# Reshaping a minibinder against a Comamonas testosteroni tail fiber domain-containing protein

Target sequence, possibly a single domain of the protein: MMGAAYLGRPVGNNTPTQFTSDREQKRDIQAASTKGALSAVKDTPVALWRYKENAAAADGGAVHVGPMAQDLQRNAGNAVAPEGKKIDLISANGLLMGSIQELSKQVDSIASSVGGSHGTGKSGQYRGGKQFVAALAHESGSLN

Starting minibinder, 64 residues: NIKYEQQRFDRNFYIVKRVSEIADYVKAGNRSEGIRIAEEALRMFPDDKTIRKAFRFLLDILRS

Structure prediction before any mutation:
């Protein structure tokens, strides 16, 4: 999705690369806890794994990295990992976006712990959490 | 494509978790362990542009 919009390329066939996020199409809107989102991610183990050969999603033994639905349900709730067996990507990406907002503070903490001095210079400011999060958001920019 | 979006989610989940681990180690005074974690991420995913950008960014900070 993001890559297609970034590239601005024509879509030859109608590929559904966009999802509605219009406020007018949503109800019961409430602010989310970004600290809670990061905590849920930090508490959830990340593993290397393969699908079993008899799984519906079997893919010939490819190695994946990521959390287990059971662990994610425990730490982030049923909406993110329904029944502890599935991951709802809409809710899970929302959790991840919330945790990334807190992550900028963690990068600032890293820079502060290492750099120490905060004179009138700009170097610590330019290597902070905002720049880090912007770099993550730019999948097709300077990284292409 | 659900499989592509799952892979993107899993990769970004990995980045968030490892960055928070690095931050915790550095805060505890163990900068060398933070460096080790960032270098491991680059070795495990040498062809991932997002992981490369994220952890090279952090290594520039950690090694300054």
């Amino acid at each position: 999705m993001m890559g297609a919009a970034y590239l601005g390329r024509p879509v030859g066939n109608n590929t559904p690369t966009q999802f509605t996020s219009d406020r007018e199409q949503k109800r019961d809107i409430q602010a989310a806890s970004t600290k809670g989102a990061l905590s849920a991610v930090k508490d959830t183990p990340v593993a290397l794994w393969r699908y079993k050969e008899n799984a519906a999603a079997a893919d010939g033994g490819a190695v994946h990295v990521g959390p287990m639905a059971q662990d994610l349900q425990r730490n982030a709730g049923n909406a993110v990992a329904p029944e502890g067996k599935k991951i709802d990507l809409i809710s899970a990406n929302g959790l991840l976006m919330g945790s990334i907002q807190e992550l900028s503070k963690q990068v600032d903490s890293i820079a502060s712990s290492v750099g120490g001095s905060h004179g009138t210079g700009k170097s610590g400011q330019y290597r902070g959490g905002k720049q880090f999060v912007a770099a993550l958001a730019h999948e097709s920019g300077s990284l292409n | 494509n659900i499989k592509y979006e799952q892979q993107r989610f899993d990769r970004n989940f990995y980045i968030v978790k490892r960055v928070s681990e690095i931050a915790d180690y550095v805060k505890a005074g163990n900068r060398s362990e933070g460096i080790r974690i960032a270098e491991e991420a680059l070795r495990m995913f040498p062809d991932d542009k997002t992981i490369r950008k994220a952890f090279r960014f952090l290594l520039d900070i950690l090694r300054s």

The site was largely helical and hydrophobic. Binder helix 1 lay across target Val41, Pro67, Leu96 and Leu103, helix 3 covered target Val107, Ile110 and Phe132, and helix 2 added limited contact. All structures and outcomes here were computed, so experiments might show different effects on binding.

## Round 1: N1Y+E5Q

Binder Asn1 had no stable target partner, and Glu5 grazed target Leu89. The variant was a poorer predicted binder. Neither new residue gained a contact, while neighboring Ile2 lost its packing against target Leu89, perhaps explaining the decline.

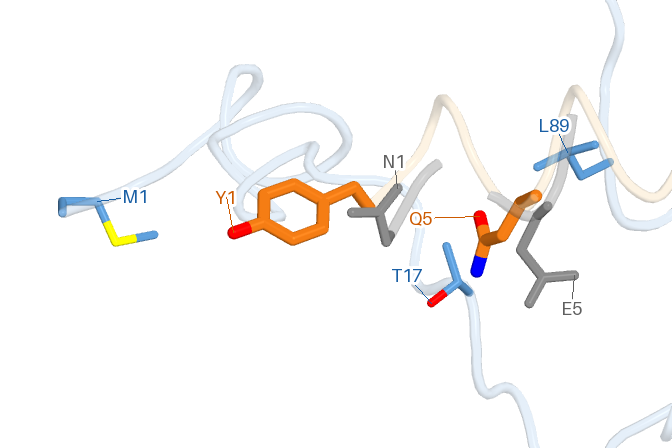
N1Y+E5Q near target Met1, Thr17 and Leu89, with old side chains gray, new ones orange and target residues blue. In every panel, a dashed line is a polar contact in that particular model; the text counts only contacts that most of the models share.

## Round 2: V16D+K49L+T50L

Binder Val16 sat against target Val41 and Leu103. On helix 3, Lys49 was free and Thr50 brushed target Leu136 and Glu139. The calculation strongly disfavored the combination, giving no reliable pose. Burying aspartate's charge among hydrophobic residues was the likeliest cause, though it was not tested alone.

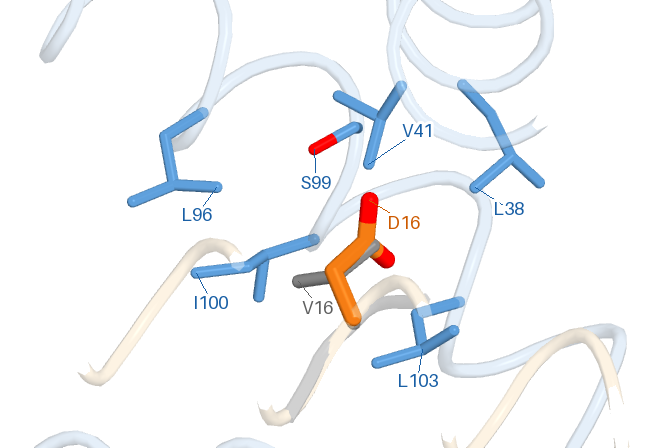
V16D, overlaid on the earlier pose, among target Val41, Leu96 and Leu103.

## Round 3: K17I+V19Y+V26Q

Binder Lys17 hydrogen-bonded to the target backbone at Lys42 and Thr44, Val19 met target Leu103 and Phe132, and Val26 skimmed target Ile110. This was a far poorer predicted binder, and its placement became uncertain. Isoleucine's side chain cannot donate those hydrogen bonds, and tyrosine may have crowded a valine-sized space.

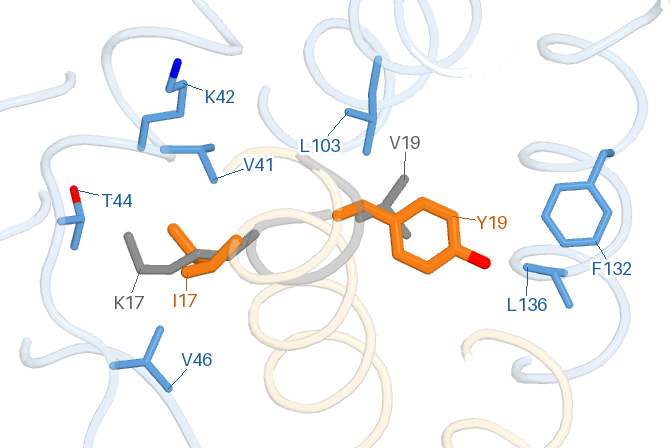
K17I+V19Y beside target Lys42, Thr44, Leu103 and Phe132.

## Round 4: F9Y+L58F+I61D

Binder Phe9 nestled among target Pro67, Leu72, Leu89, Ala92 and Leu96. Leu58 touched target Val107 and Phe132, and Ile61 target Ile110, Ala111 and Arg127. The variant was about equal by the score. Tyr9 kept only target Ala92 and Leu96, Phe58 kept target Val107, and Asp61 nearly disengaged. A new hydrogen bond from binder Arg8 to the backbone of target Glu139 may have compensated.

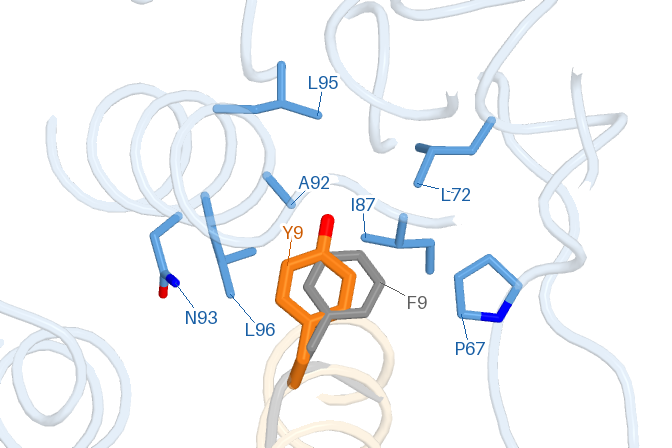
F9Y among target Pro67, Leu72, Ala92 and Leu96.

## Round 5: N1D+F57Y

Binder Asn1 was unengaged, while Phe57 leaned on target Arg127, Gln131 and Phe132. Predicted binding hardly changed. Tyr57 retained only target Phe132, which binder Leu58 released, suggesting some slack in the packing of helix 3.

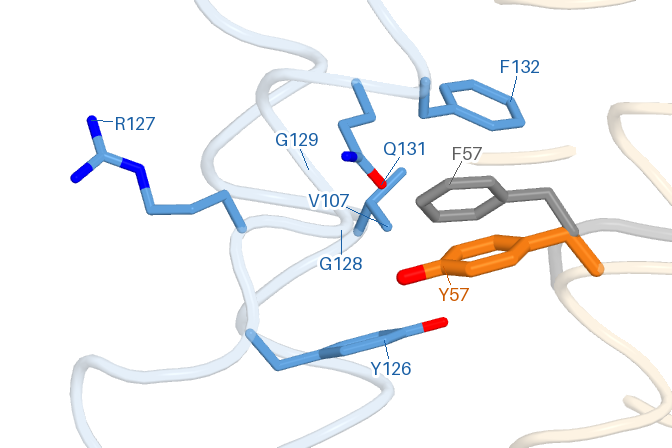
F57Y near target Arg127, Gln131 and Phe132.

## Round 6: I2M+F9D+V16K

Binder Ile2 and Phe9 shared the patch around target Leu89, and Val16 met target Val41 and Leu103. The result was far inferior by the score. No dependable pose emerged, probably because charges on the hydrophobic face of helix 1 would be costly to strip of water.

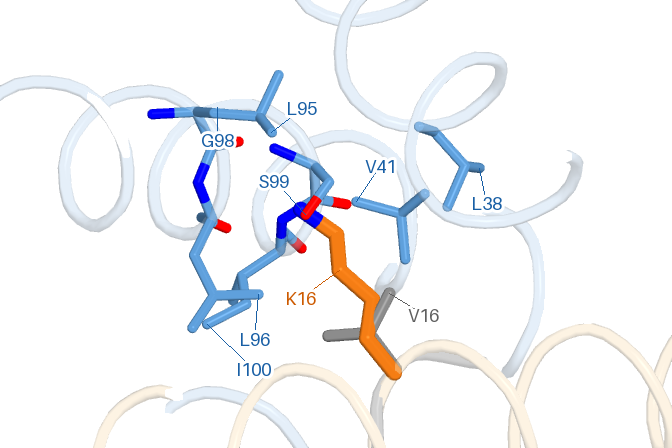
V16K, overlaid on the earlier pose, near target Val41, Leu96 and Ile100.

## Round 7: Y4D+V16T

Binder Tyr4 grazed target Glu139, and Val16 rested against target Val41 and Leu103. The calculation showed no real preference. Asp4 made no lasting contact and binder Phe13 lost target Leu96, but Thr16 kept both partners, plausibly because threonine shares valine's compact, branched shape.

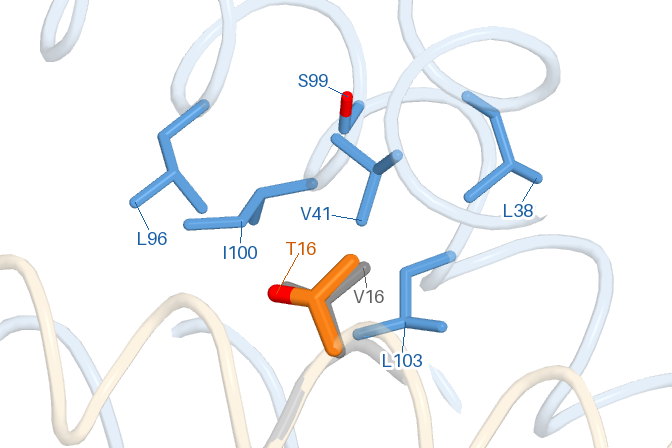
V16T among target Val41, Leu96 and Leu103.

## Round 8: F13L+R31K

Binder Phe13 spanned target Val41, Thr44, Val46, Pro67, Leu72 and Leu96, while Arg31 on helix 2 touched target Val114. The variant was a comparable predicted binder, so the starting design remained the current lead. Leu13 held target Val41, Val46 and Pro67, apparently enough hydrophobic coverage, and Lys31 preserved arginine's contact.

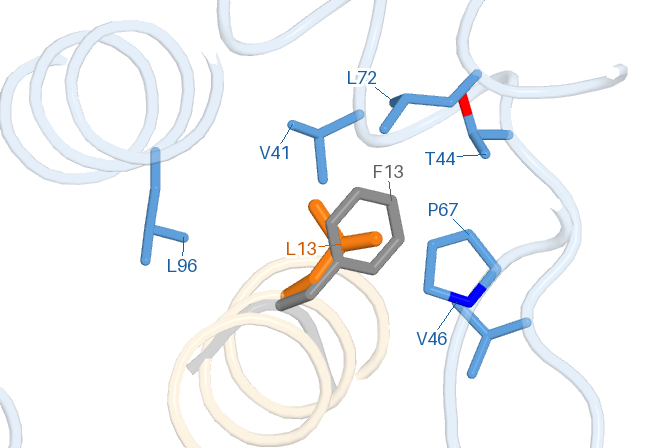
F13L beside target Val41, Val46 and Pro67.

## Round 9: D10N+L58M

Binder Asp10 lay against target Gly66, and Leu58 against target Val107 and Phe132. The pair gave a far better predicted binder, which became the current lead.

Asn10 packed against target Val65 and Gly66 and hydrogen-bonded to the Val65 backbone. Met58 kept only target Val107. Binder Tyr14 gained target Val46, and target Phe132 exchanged binder Ala54 for Ile15. A neutral amide can donate a hydrogen bond and is easier to bury than a carboxylate, making Asn10 an attractive explanation, but neither substitution was isolated.

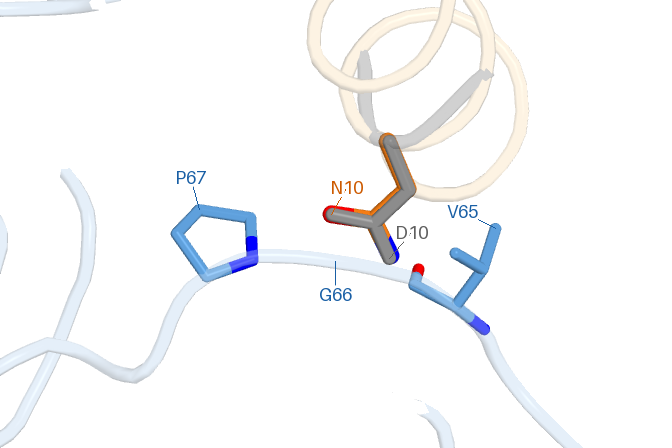
D10N beside target Val65, Gly66 and Pro67.

## Round 10: K53A+I61V+L62V

In the current lead, Lys53 touched target Ala135, Ile61 met target Ile110 and Ala111, and Leu62 brushed target Ile110. Trimming them left the design about level by the score. Val61 kept both partners while Ala53 and Val62 had none, so the lost contacts probably mattered little.

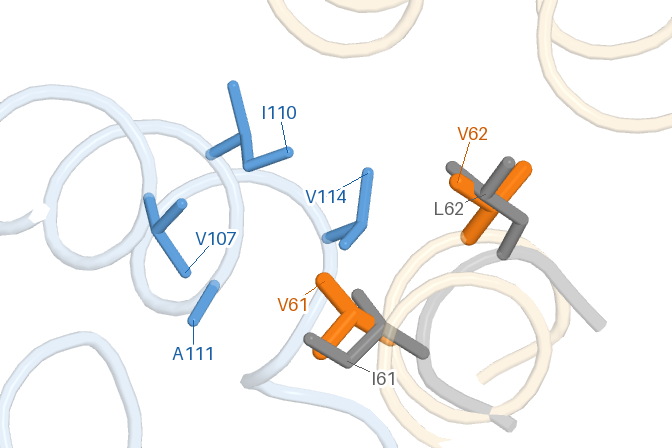
I61V+L62V near target Ile110 and Ala111.

## Round 11: D24Y+R31H+F57Y

Binder Asp24 formed a salt bridge with target Lys42, Arg31 met target Val114, and Phe57 covered target Gly128, Gln131 and Phe132. Predicted binding stayed much the same. The bridge vanished and His31 made only glancing contact, while Tyr57 left target Phe132 and hydrogen-bonded to the backbone of target Gly128. Gains and losses may have balanced.

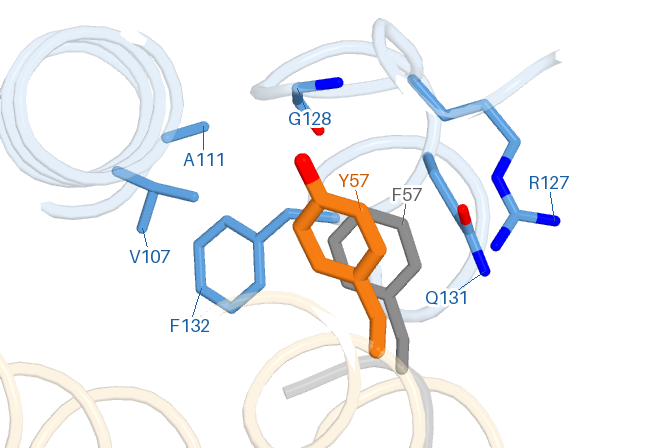
F57Y beside target Gly128, Gln131 and Phe132.

## Round 12: K53Y+I61M

Binder Lys53 rested on target Ala135, and Ile61 on target Ile110 and Ala111. The calculation neither favored nor disfavored the pair. Both replacements kept those partners, suggesting loose shape requirements, although binder Met58 lost target Val107.

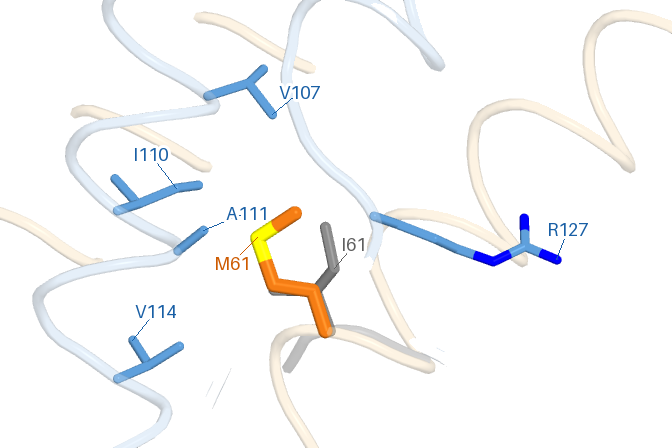
I61M near target Val107, Ile110 and Ala111.

## Round 13: F9Y+K53I

Binder Phe9 contacted target Pro67, Ile87, Leu89, Ala92 and Leu96, and Lys53 target Ala135. The variant was inferior by the score. Tyr9 lost target Pro67 and Ile87, while Ile53 kept its partner amid shifting helix 3 contacts. The hydroxyl may have suited the nonpolar pocket poorly, but round 4 tolerated it, so context or K53I could have mattered.

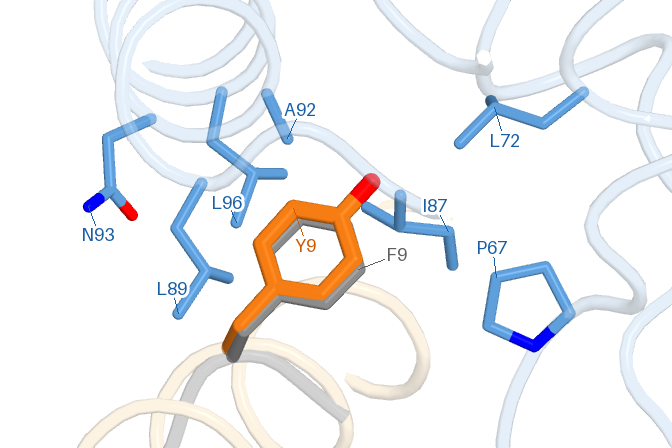
F9Y among target Pro67, Ile87, Leu89 and Leu96.

## Round 14: R8H+Y14F+V16Q

Binder Arg8 skimmed target Leu136 through His138, Tyr14 met target Val46 and Val65, and Val16 sat among target Val41, Leu96, Ile100 and Leu103. This was a far poorer predicted binder that could not be placed reliably. Glutamine, longer and more polar than the tolerated threonine, was the main suspect.

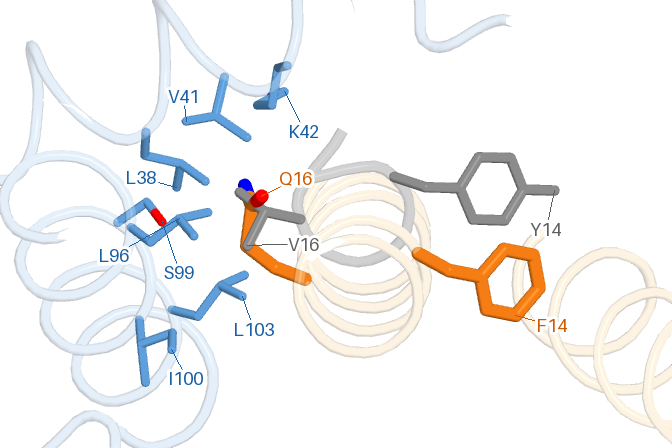
V16Q+Y14F with target Val41, Leu96, Ile100 and Leu103.

## Round 15: F13I+R18Q+D24S

Binder Phe13 touched target Val41, Thr44, Val46, Pro67 and Leu96, Arg18 grazed target Val46, and Asp24 paired with target Lys42. The calculation disfavored the set. Ile13 retained only target Val41 and Pro67, Gln18 disengaged, and Ser24 lacked the salt bridge. Since round 11 tolerated losing that bridge, poorer packing by isoleucine seemed the likelier cause.

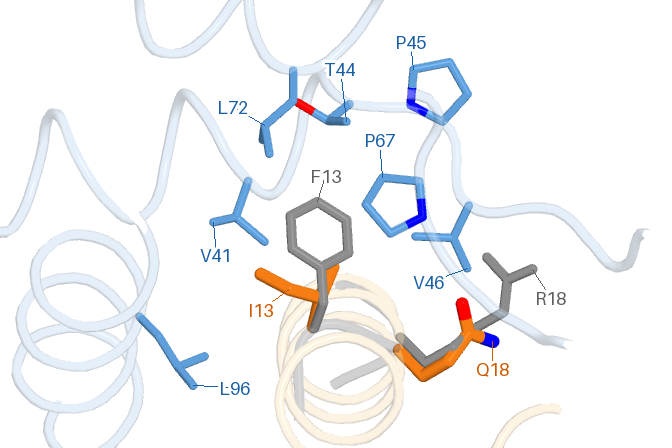
F13I+R18Q near target Val41, Val46 and Pro67.

## Round 16: R8K+F13I+V19Y

Binder Arg8 brushed the stretch around target Ala137, Phe13 filled the patch around target Val41, and Val19 met target Leu103 and Phe132. The variant was far inferior by the score. Lys8 grazed target Ser140, and Ile13 again covered less surface. Tyr19 added target Val107, yet binder Phe9, Ile15 and Val16 each lost a partner. Tyrosine's bulk may have compounded the poor fit at position 13.

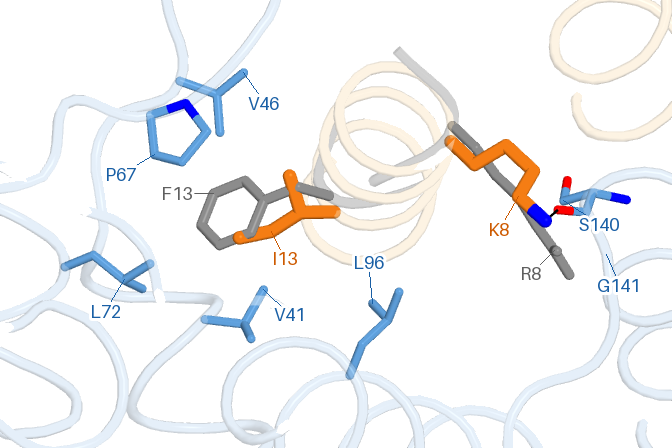
F13I+R8K with target Val41, Pro67 and Ser140.

## Round 17: R11A+R18H

Binder Arg11 formed a salt bridge with target Glu139, and Arg18 lightly touched target Val46. The result was a similar predicted binder. Neither replacement engaged the target, and some helix 1 packing was lost, but binder Ser20 gained a hydrogen bond to target Gln106. This bridge also appeared dispensable.

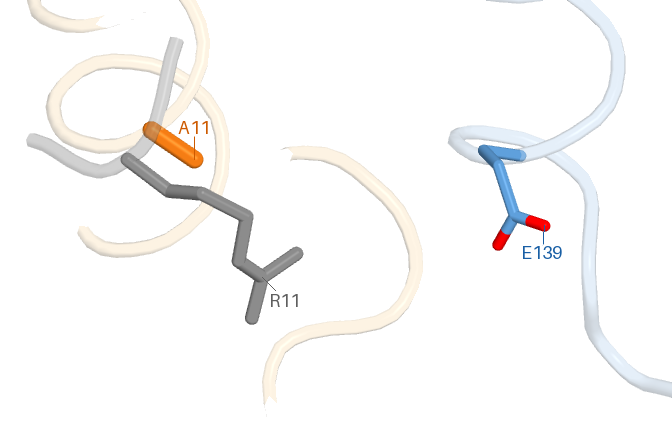
R11A beside target Glu139.

## Round 18: Y4T+Q6A+F57A

Binder Tyr4 had no stable partner, Gln6 grazed target Leu89, and Phe57 covered target Gly128, Gln131 and Phe132. The calculation favored this variant, making it the current lead. Thr4, Ala6 and Ala57 only brushed target Leu143, Leu89 and Gln131, respectively, and binder Ile61 traded target Ile110 for Gly128. These contacts did not explain the gain, though alanine's preference for helices may have helped.

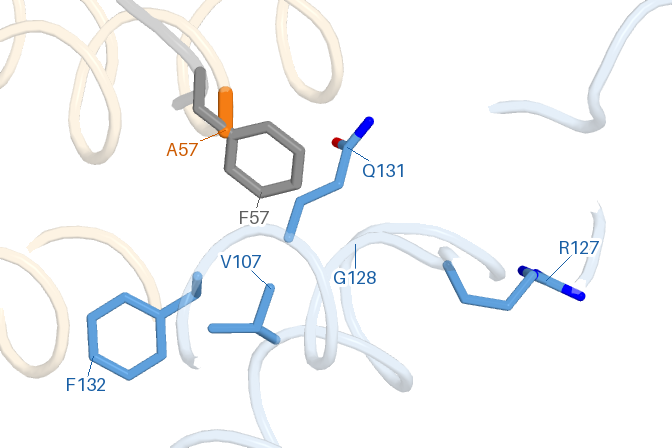
F57A near target Gly128, Gln131 and Phe132.

## The final design and what the target wants

The best design carried Y4T+Q6A+D10N+F57A+L58M, from rounds 9 and 18. It was a far better predicted binder than the start, with a confidently modelled interface.

Final sequence: NIKTEAQRFNRNFYIVKRVSEIADYVKAGNRSEGIRIAEEALRMFPDDKTIRKAFRAMLDILRS

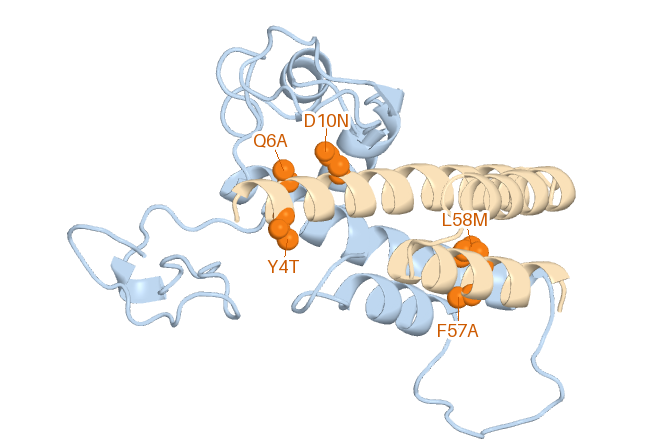
The final complex, with the target pale blue, the binder pale orange and side chains that differ from the start as orange spheres.

The predictions favored an interface carried by the hydrophobic face of binder helix 1: phenylalanine at 9, phenylalanine or leucine at 13, compact valine or threonine at 16, and valine at 19. Alongside these, Lys17 bonded to the target backbone, and neutral Asn10 lay against target Val65 and Gly66, although its hydrogen bond was no longer evident in the final model. Helix 3 was more permissive, ending with Met58 against target Val107, Ile61 against target Ala111 and no ring at 57. The salt bridges from binder positions 11 and 24 each appeared optional.

The calculation disfavored combinations containing a charged or long polar residue at binder position 16, aspartate at 9, isoleucine at 13 or 17, or tyrosine at 19. Because substitutions always came in groups, these individual preferences remained inferences.